Nanobody design against a surface-adhesin protein E-like domain

The target was a surface-adhesin protein E-like domain-containing protein from a Betaproteobacteria bacterium.

Target sequence: MRLTALGLTWVLLAGASPLTWAADWAAVGLFDQGTFYIDRDSIAREGEARKVWTMLDYRQPQHNSHGKTYRSTRSLQHIQCKTQQVKTLSLSFYSGARGSGDVLSSEGVIQDWQPIPPDSVVAKMARTVCGA

Starting nanobody, numbered sequentially along the chain: QVQLQESGGGLVQAGGSLRLSCAASGRTFGIFTMAWFRQTPGKEREFVAAIQWLFGMELYADSVKGRLTISRGNAKNTVSLQMNVLKPDDTAVYYCAASSSLSSRGDYYWGQGTQVTVSS

Predicted structure:
Amino acid sequence: MRLTALGLTWVLLAGASPLTWAADWAAVGLFDQGTFYIDRDSIAREGEARKVWTMLDYRQPQHNSHGKTYRSTRSLQHIQCKTQQVKTLSLSFYSGARGSGDVLSSEGVIQDWQPIPPDSVVAKMARTVCGA
Amino acid sequence: QVQLQESGGGLVQAGGSLRLSCAASGRTFGIFTMAWFRQTPGKEREFVAAIQWLFGMELYADSVKGRLTISRGNAKNTVSLQMNVLKPDDTAVYYCAASSSLSSRGDYYWGQGTQVTVSS
């Protein structure tokens, strides 16, 4: 009865989200200050849409409005494949390169759906994510 | 067409602080970058700072790093410029700008500008 309630402390380890351990960061392209990555293992279907974790990895330290110096950001992107629109659901700033170190700040993105700019790293992401 | 409305300009003593705001309205679908530029009489408009909405990138001119801070405003399609430790050399008309480019080097729509005056 208590075992069926999953109250065993050992079972909590099996309940840890293994998705946080399995990342496949693939470079999609360059932007002015660094490299844009997607986590190919994070691609999730949501009807005709997709969600994917992305990362900006900066060559040089960056400064943000919270007075922190960061080297990378990770964001959760929501992509409408048929209409070619994108929305950011989550954005986090990291002190280290490649999403490492401390999480300095996290934000929900306020902007609504926007068109994917042609010939951009976001367009390359959308082709990969929507083709998968 | 995008319309941009700046506010918060004024007169301030050297060493003081000022916060500018800008709201974008109209055809904002596809606007990814908002920025601040400034212009003194007889000079070309110079870049101050930019923020990119989709990935949260923030860029600053070297002359303002550590003193001026761009941030997202509380409302959609708004940005602020927090200006600290102001110097007489910061006196200028400050323009809000918006772009459909993901980079700060794209073409911009321009606001009317707000005067900032820093007195000794």

All structures and binding outcomes here are computational predictions, and none comes from an assay.

Round 1. With F29W+L59Y, predicted binding to the target rose. In CDR1, F29 had rested against target Q85, W113, Q114 and P115, and the larger tryptophan kept all but W113. In CDR2, L59 had only grazed target Q33, whereas the tyrosine lay against target D32. Binder E58 lost its hydrogen bond to the backbone of target S65. A broad indole plausibly suits the flat faces of proline and glutamine, and tyrosine may fit a polar loop better than leucine, but the gain could not be assigned to either swap. Both were carried forward, and this design became the incumbent.

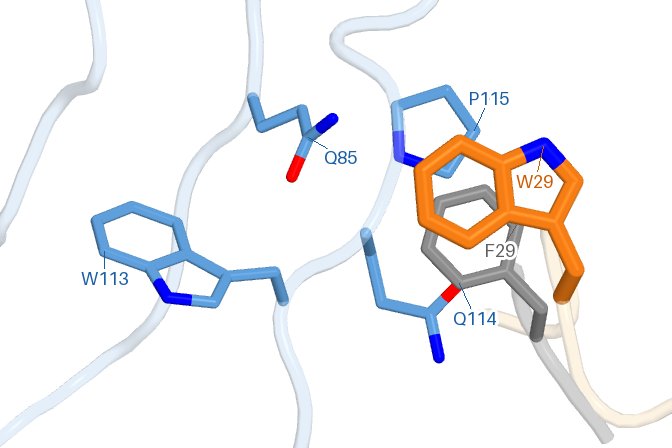
F29W beside target Q85, W113, Q114 and P115, with the old side chain gray, the new one orange and target residues blue. Here and below, any dashes link polar atoms that lie close in one sampled model; the text follows the consensus of the predictions, so the two can differ.

Round 2. The F32T+Y59P variant was predicted to bind far worse than the incumbent and was dropped. Binder F32, in CDR1, had covered Q114, P115 and P117 of a target loop, while Y59 had met target D32. The variant could not be placed reliably on the target, so its contacts were unknown. Threonine offers much less surface to the two prolines, and a proline at binder position 59 could distort the CDR2 backbone. Either might have been responsible.

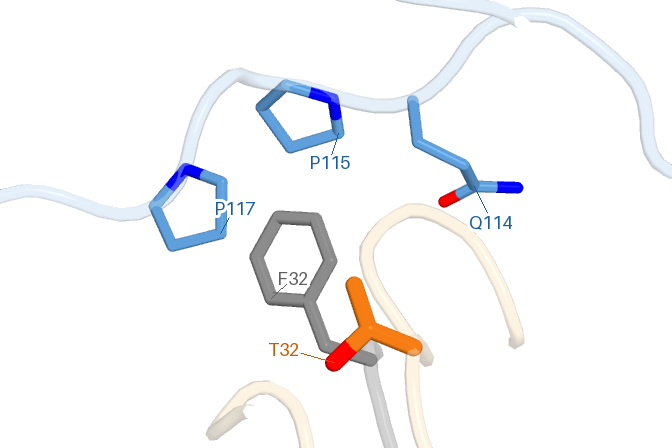
F32T with target Q114, P115 and P117.

Round 3. Carrying G30Q+L54N, the binder formed a modelled interaction far weaker than the incumbent's. The backbone of G30, in CDR1, had hydrogen-bonded to target Q114. L54, in CDR2, had made backbone hydrogen bonds to target Q77 and T88 while its side chain met V86 and V122. No dependable binding mode emerged for the variant. Glutamine may have crowded a close backbone approach, or asparagine may have been too polar for the two valines. Neither swap was kept.

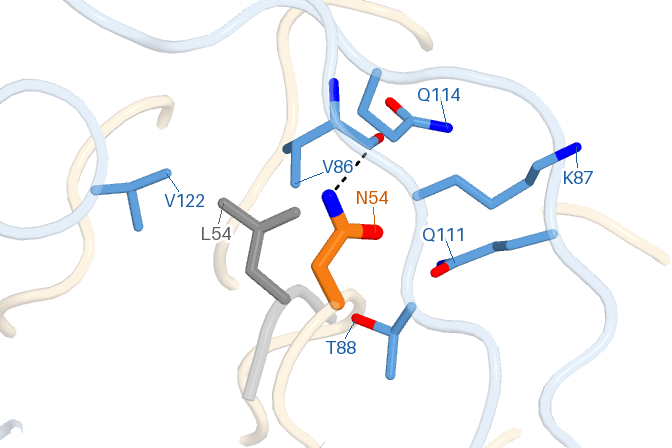
L54N with target V86, T88, Q111, Q114 and V122.

Round 4. Under T28L+W53Y, computed binding was much worse, and the incumbent stood. T28 in CDR1 and W53 in CDR2 had made backbone hydrogen bonds to target Q114 and Q111, respectively. The variant's position on the target was uncertain. Because a backbone bond can survive a change of side chain, the old contacts did not readily explain the loss, although either swap might have reshaped its loop.

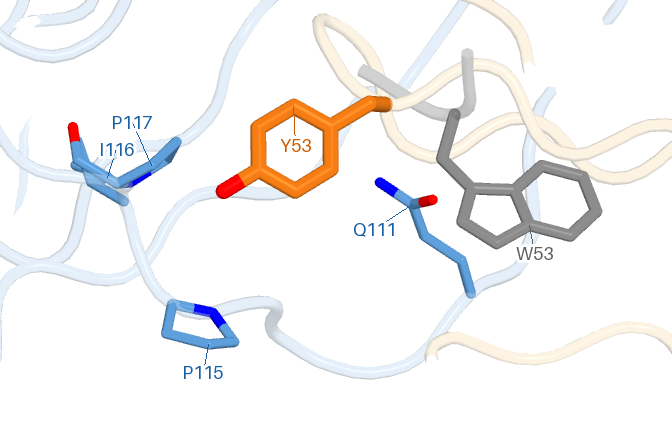
W53Y near target Q111, P115, I116 and P117.

Round 5. After G56E, predicted binding deteriorated sharply. Binder G56, in CDR2, had only brushed target Y58 and L91, and the variant found no convincing pose. Glycine allows tight turns and takes almost no room, so it can matter even where it touches little. Glutamate probably strained the turn or brought bulk and charge too near the target's strands. The glycine stayed.

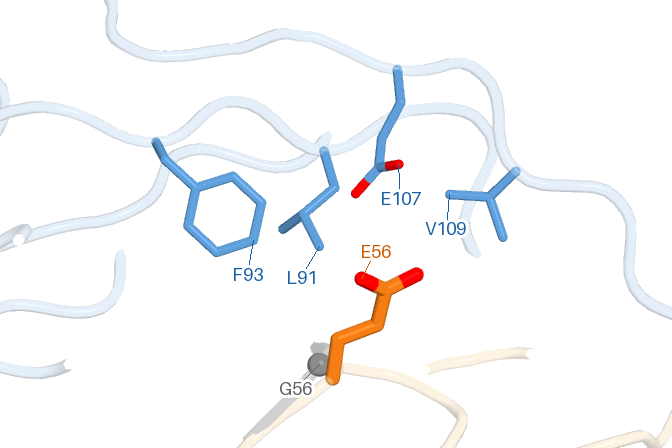
G56E, overlaid on the incumbent's pose, with target L91, F93, E107 and V109.

Round 6. With W29R+G56S, modelled binding fell steeply, leaving the incumbent in place. W29 had lain against target Q85, Q114 and P115, and binder G56 had lightly touched target Y58 and L91. The new complex was too uncertain to read. Arginine exchanges a rigid aromatic face for a flexible, charged chain, which may have suited the patch poorly. Serine might also have disturbed the CDR2 turn, in keeping with round 5, but the two effects could not be separated.

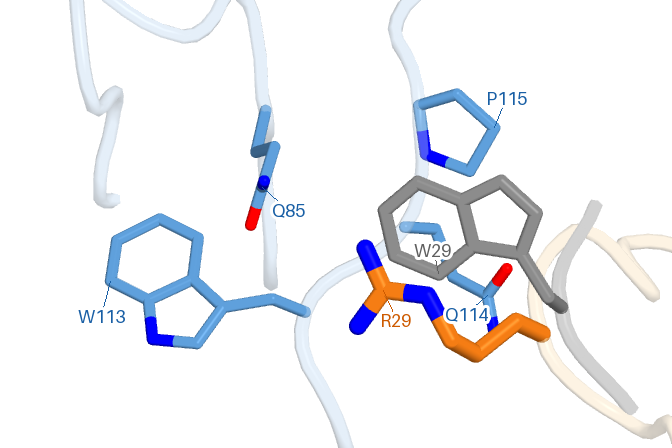
W29R, overlaid on the incumbent's pose, with target Q85, W113, Q114 and P115.

Round 7. The F55R variant was rejected, with far poorer predicted binding. Binder F55, in CDR2, had sat among target F36, L56, Q77, V122 and M125, a mostly nonpolar pocket formed between strands and a helix. The arginine variant had no reliable placement. Burying a charge there, with no acidic partner among those residues, would be costly, and that was the likely cause of this single swap's effect.

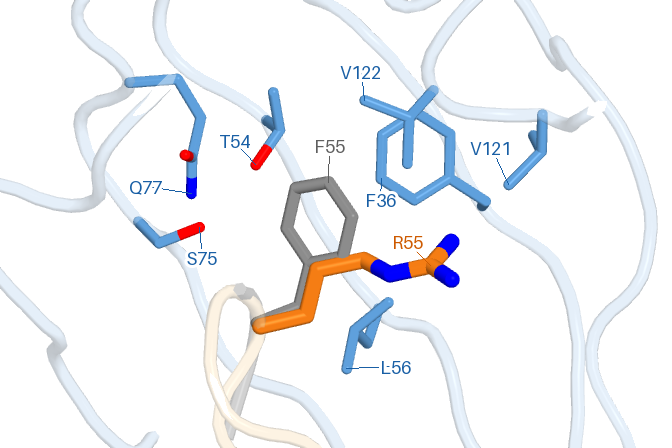
F55R, overlaid on the incumbent's pose, with target F36, L56, Q77 and V122.

Round 8. Carrying F32L, the binder was expected to hold the target far more weakly than the incumbent did. Leucine kept the contacts with target Q114 and P117 but no longer reached P115. Binder E58 regained its hydrogen bond to the backbone of target S65, which evidently did not compensate. Aromatic rings stack well against proline, so the result suggested that this position needed phenylalanine's size and flat shape as well as its hydrophobicity. F32 was retained.

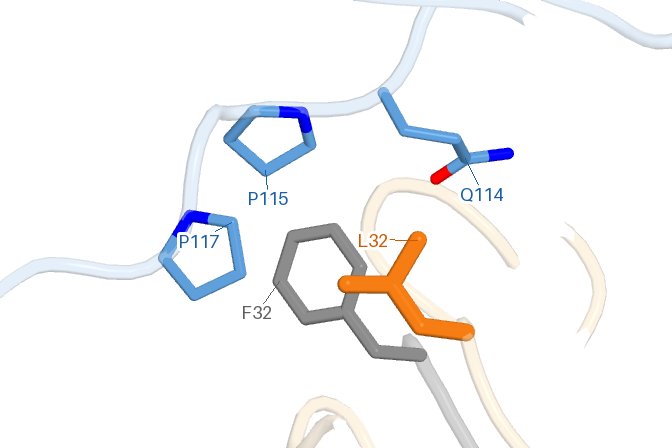
F32L with target Q114, P115 and P117.

Round 9. Under W29S+Y59L, predicted binding was far worse, and both swaps were discarded. Serine removed the ring that had met target Q85, Q114 and P115, while leucine replaced the tyrosine beside target D32. The variant did not settle into a trustworthy pose. The starting design had bound in the model with leucine at position 59, which made W29S the likelier cause, though this pair alone could not show it.

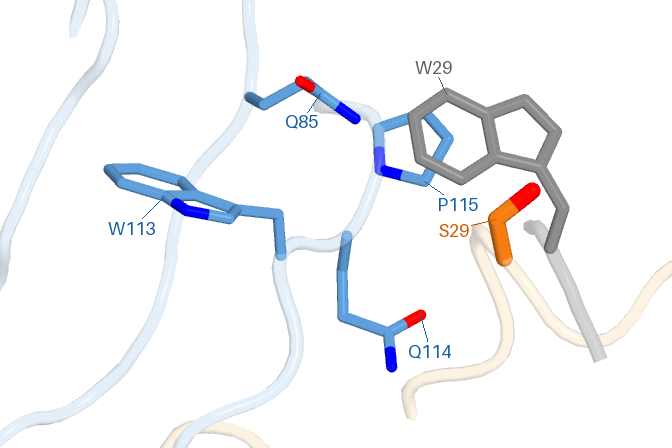
W29S with target Q85, W113, Q114 and P115.

Round 10. After L54P, computed binding deteriorated greatly. Proline still touched target V86 and V122 and kept the backbone hydrogen bond to T88, but the one to Q77 disappeared. The binder also shifted, separating its F32 from target Q114 and its framework K76 from target D112. Proline has no backbone NH and restricts the chain's conformation, so it probably spoiled the fit of CDR2 against the target's strands despite keeping the nonpolar contacts. L54 stayed.

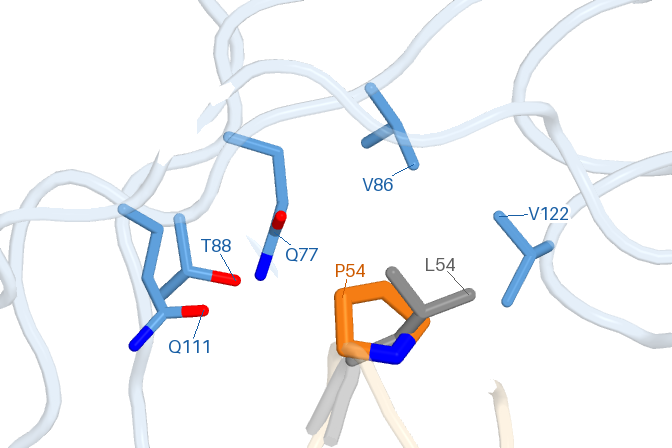
L54P with target Q77, V86, T88 and V122.

Round 11. With W29S alone, predicted binding dropped far below the incumbent's. Once the tryptophan against target Q85, Q114 and P115 was gone, no credible pose remained. This swap was therefore sufficient for a loss like that of round 9, without any change at binder position 59. Phenylalanine and tryptophan had both supported a modelled complex, while the serine and arginine variants had not, suggesting that the patch favored an aromatic ring. W29 was kept.

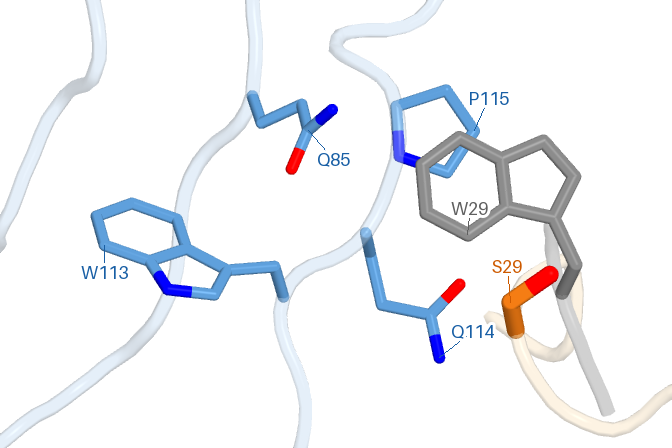
W29S, overlaid on the incumbent's pose, with target Q85, W113, Q114 and P115.

Round 12. The G30Q+F55W variant had much weaker modelled binding and was set aside. G30 had supplied a backbone hydrogen bond to target Q114, and F55 had occupied the pocket of target F36, L56, Q77, V122 and M125. The variant's binding mode was unresolved. Tryptophan may have been too large for the pocket, but G30Q had also been present in round 3 and could have accounted for both losses. Neither swap was tested alone.

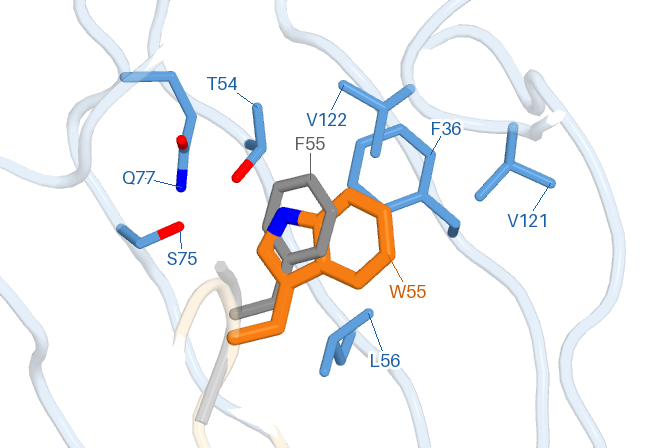
F55W with target F36, L56, Q77 and V122.

Round 13. Carrying S103E, the binder formed a predicted interaction stronger than the incumbent's. S103, in CDR3, had made no consistent contact. Glutamate reached target F31 and D32 and hydrogen-bonded to the D32 backbone. These additions apparently outweighed the proximity of two negative charges, perhaps helped by binder R105, which formed a salt bridge to D32 in the starting design. Elsewhere, binder F55 gained target F31, Y59 gained target Q33, and framework R72 formed a salt bridge with target E107. Binder F32, L54 and F55 lost target P115, V122 and L56, respectively, so the benefit may have involved a wider readjustment. This variant became the incumbent.

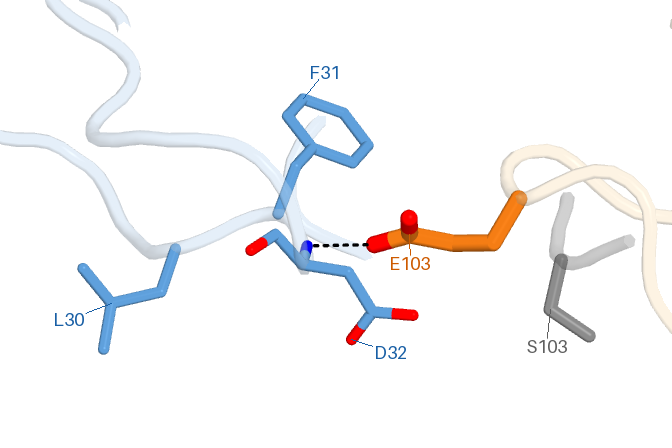
S103E with target L30, F31 and D32.

Round 14. Under I31L, computed binding was better again, and the swap was carried into a new incumbent. Both side chains at this CDR1 position only skimmed target Q114, so direct contact did not explain the gain. Binder W29 picked up target W113, and W53 came to rest against target Q111. Binder T28 lost its backbone hydrogen bond to target Q114, and framework R72 and K76 left target V109 and I110. Moving the side-chain branch away from the backbone may have let CDR1 and its neighbors settle more favorably.

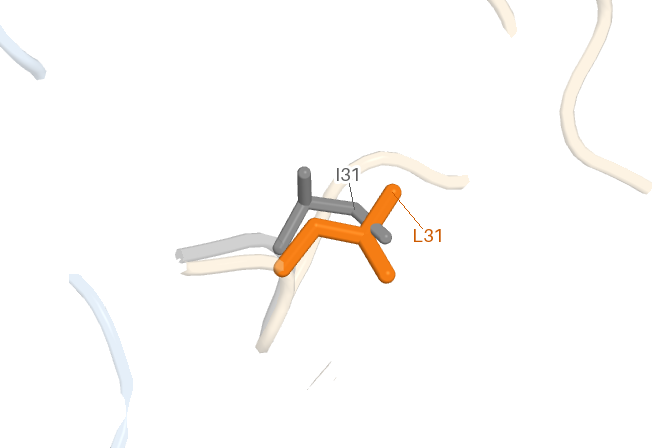
I31L, with no target residue close enough to be drawn.

Round 15. After F32S, predicted binding deteriorated severely, and the incumbent was unchanged. Binder F32 had been touching target Q114 and P117, and the serine variant could not be docked with confidence. Together with F32L and the paired F32T swap, this pointed to a need for the aromatic ring. The incumbent no longer touched target P115 from this position, so the ring's overall fit probably mattered more than that particular contact.

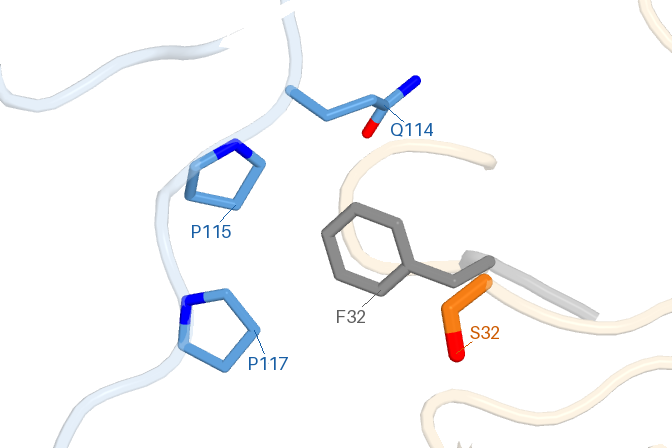
F32S, overlaid on the incumbent's pose, with target Q114, P115 and P117.

Round 16. With W53L+L54I, modelled binding fell a long way, and neither swap was adopted. W53 had lain against target Q111, whereas leucine found no lasting partner. L54 had touched target V86 and made backbone hydrogen bonds to Q77 and T88, but in a shifted pose the isoleucine met target F31 and L56 instead. Binder F55 traded target F31 for L56, and binder E58 and Y59 both lost target Q33. The smaller residue at 53 or the beta-branched one at 54 may have displaced CDR2, and the new nonpolar contacts apparently did not make up for it.

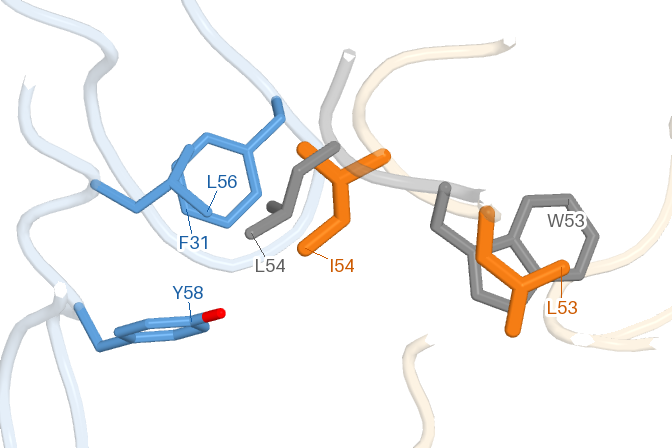
L54I+W53L, with the old binder overlaid on the new pose, near target F31, L56 and Y58.

The best design overall came from round 14 and carried F29W+I31L+L59Y+S103E. It was predicted to bind far better than the starting nanobody, with a confidently modelled interface.

Final sequence: QVQLQESGGGLVQAGGSLRLSCAASGRTWGLFTMAWFRQTPGKEREFVAAIQWLFGMEYYADSVKGRLTISRGNAKNTVSLQMNVLKPDDTAVYYCAASSSLESRGDYYWGQGTQVTVSS

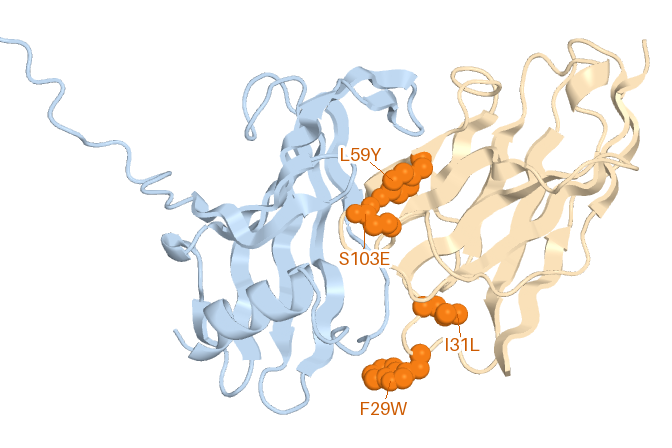
The whole final complex, with the target pale blue, the binder pale orange and side chains that differ from the start as orange spheres.

The predictions favor two aromatic rings in CDR1 against the target loop from W113 to P117: binder W29 against Q85 and W113 to P115, and binder F32 against Q114 and P117. Between them, they favor leucine over isoleucine at binder position 31. G30, whose backbone bonds to target Q114, is worth retaining, although it was changed only in pairs.

In CDR2, the predictions favor binder F55 in the nonpolar pocket of target F31, F36, Q77 and V122, L54 with its backbone bonded to target Q77 and T88, and glycine at binder position 56. Binder W53 against target Q111 and Y59 against target Q33 belong to the best design, though neither was tested alone. In CDR3, E103 is favored for reaching target F31 and the D32 backbone. The supporting contacts of binder M57 and L102 with target F31, and the salt bridges from binder R105 to target D32 and from R72 to target E107, were never probed directly.

The predictions argue against small polar residues at binder positions 29 and 32, even leucine at 32, proline at 54, arginine in the pocket at 55, and glutamate at 56.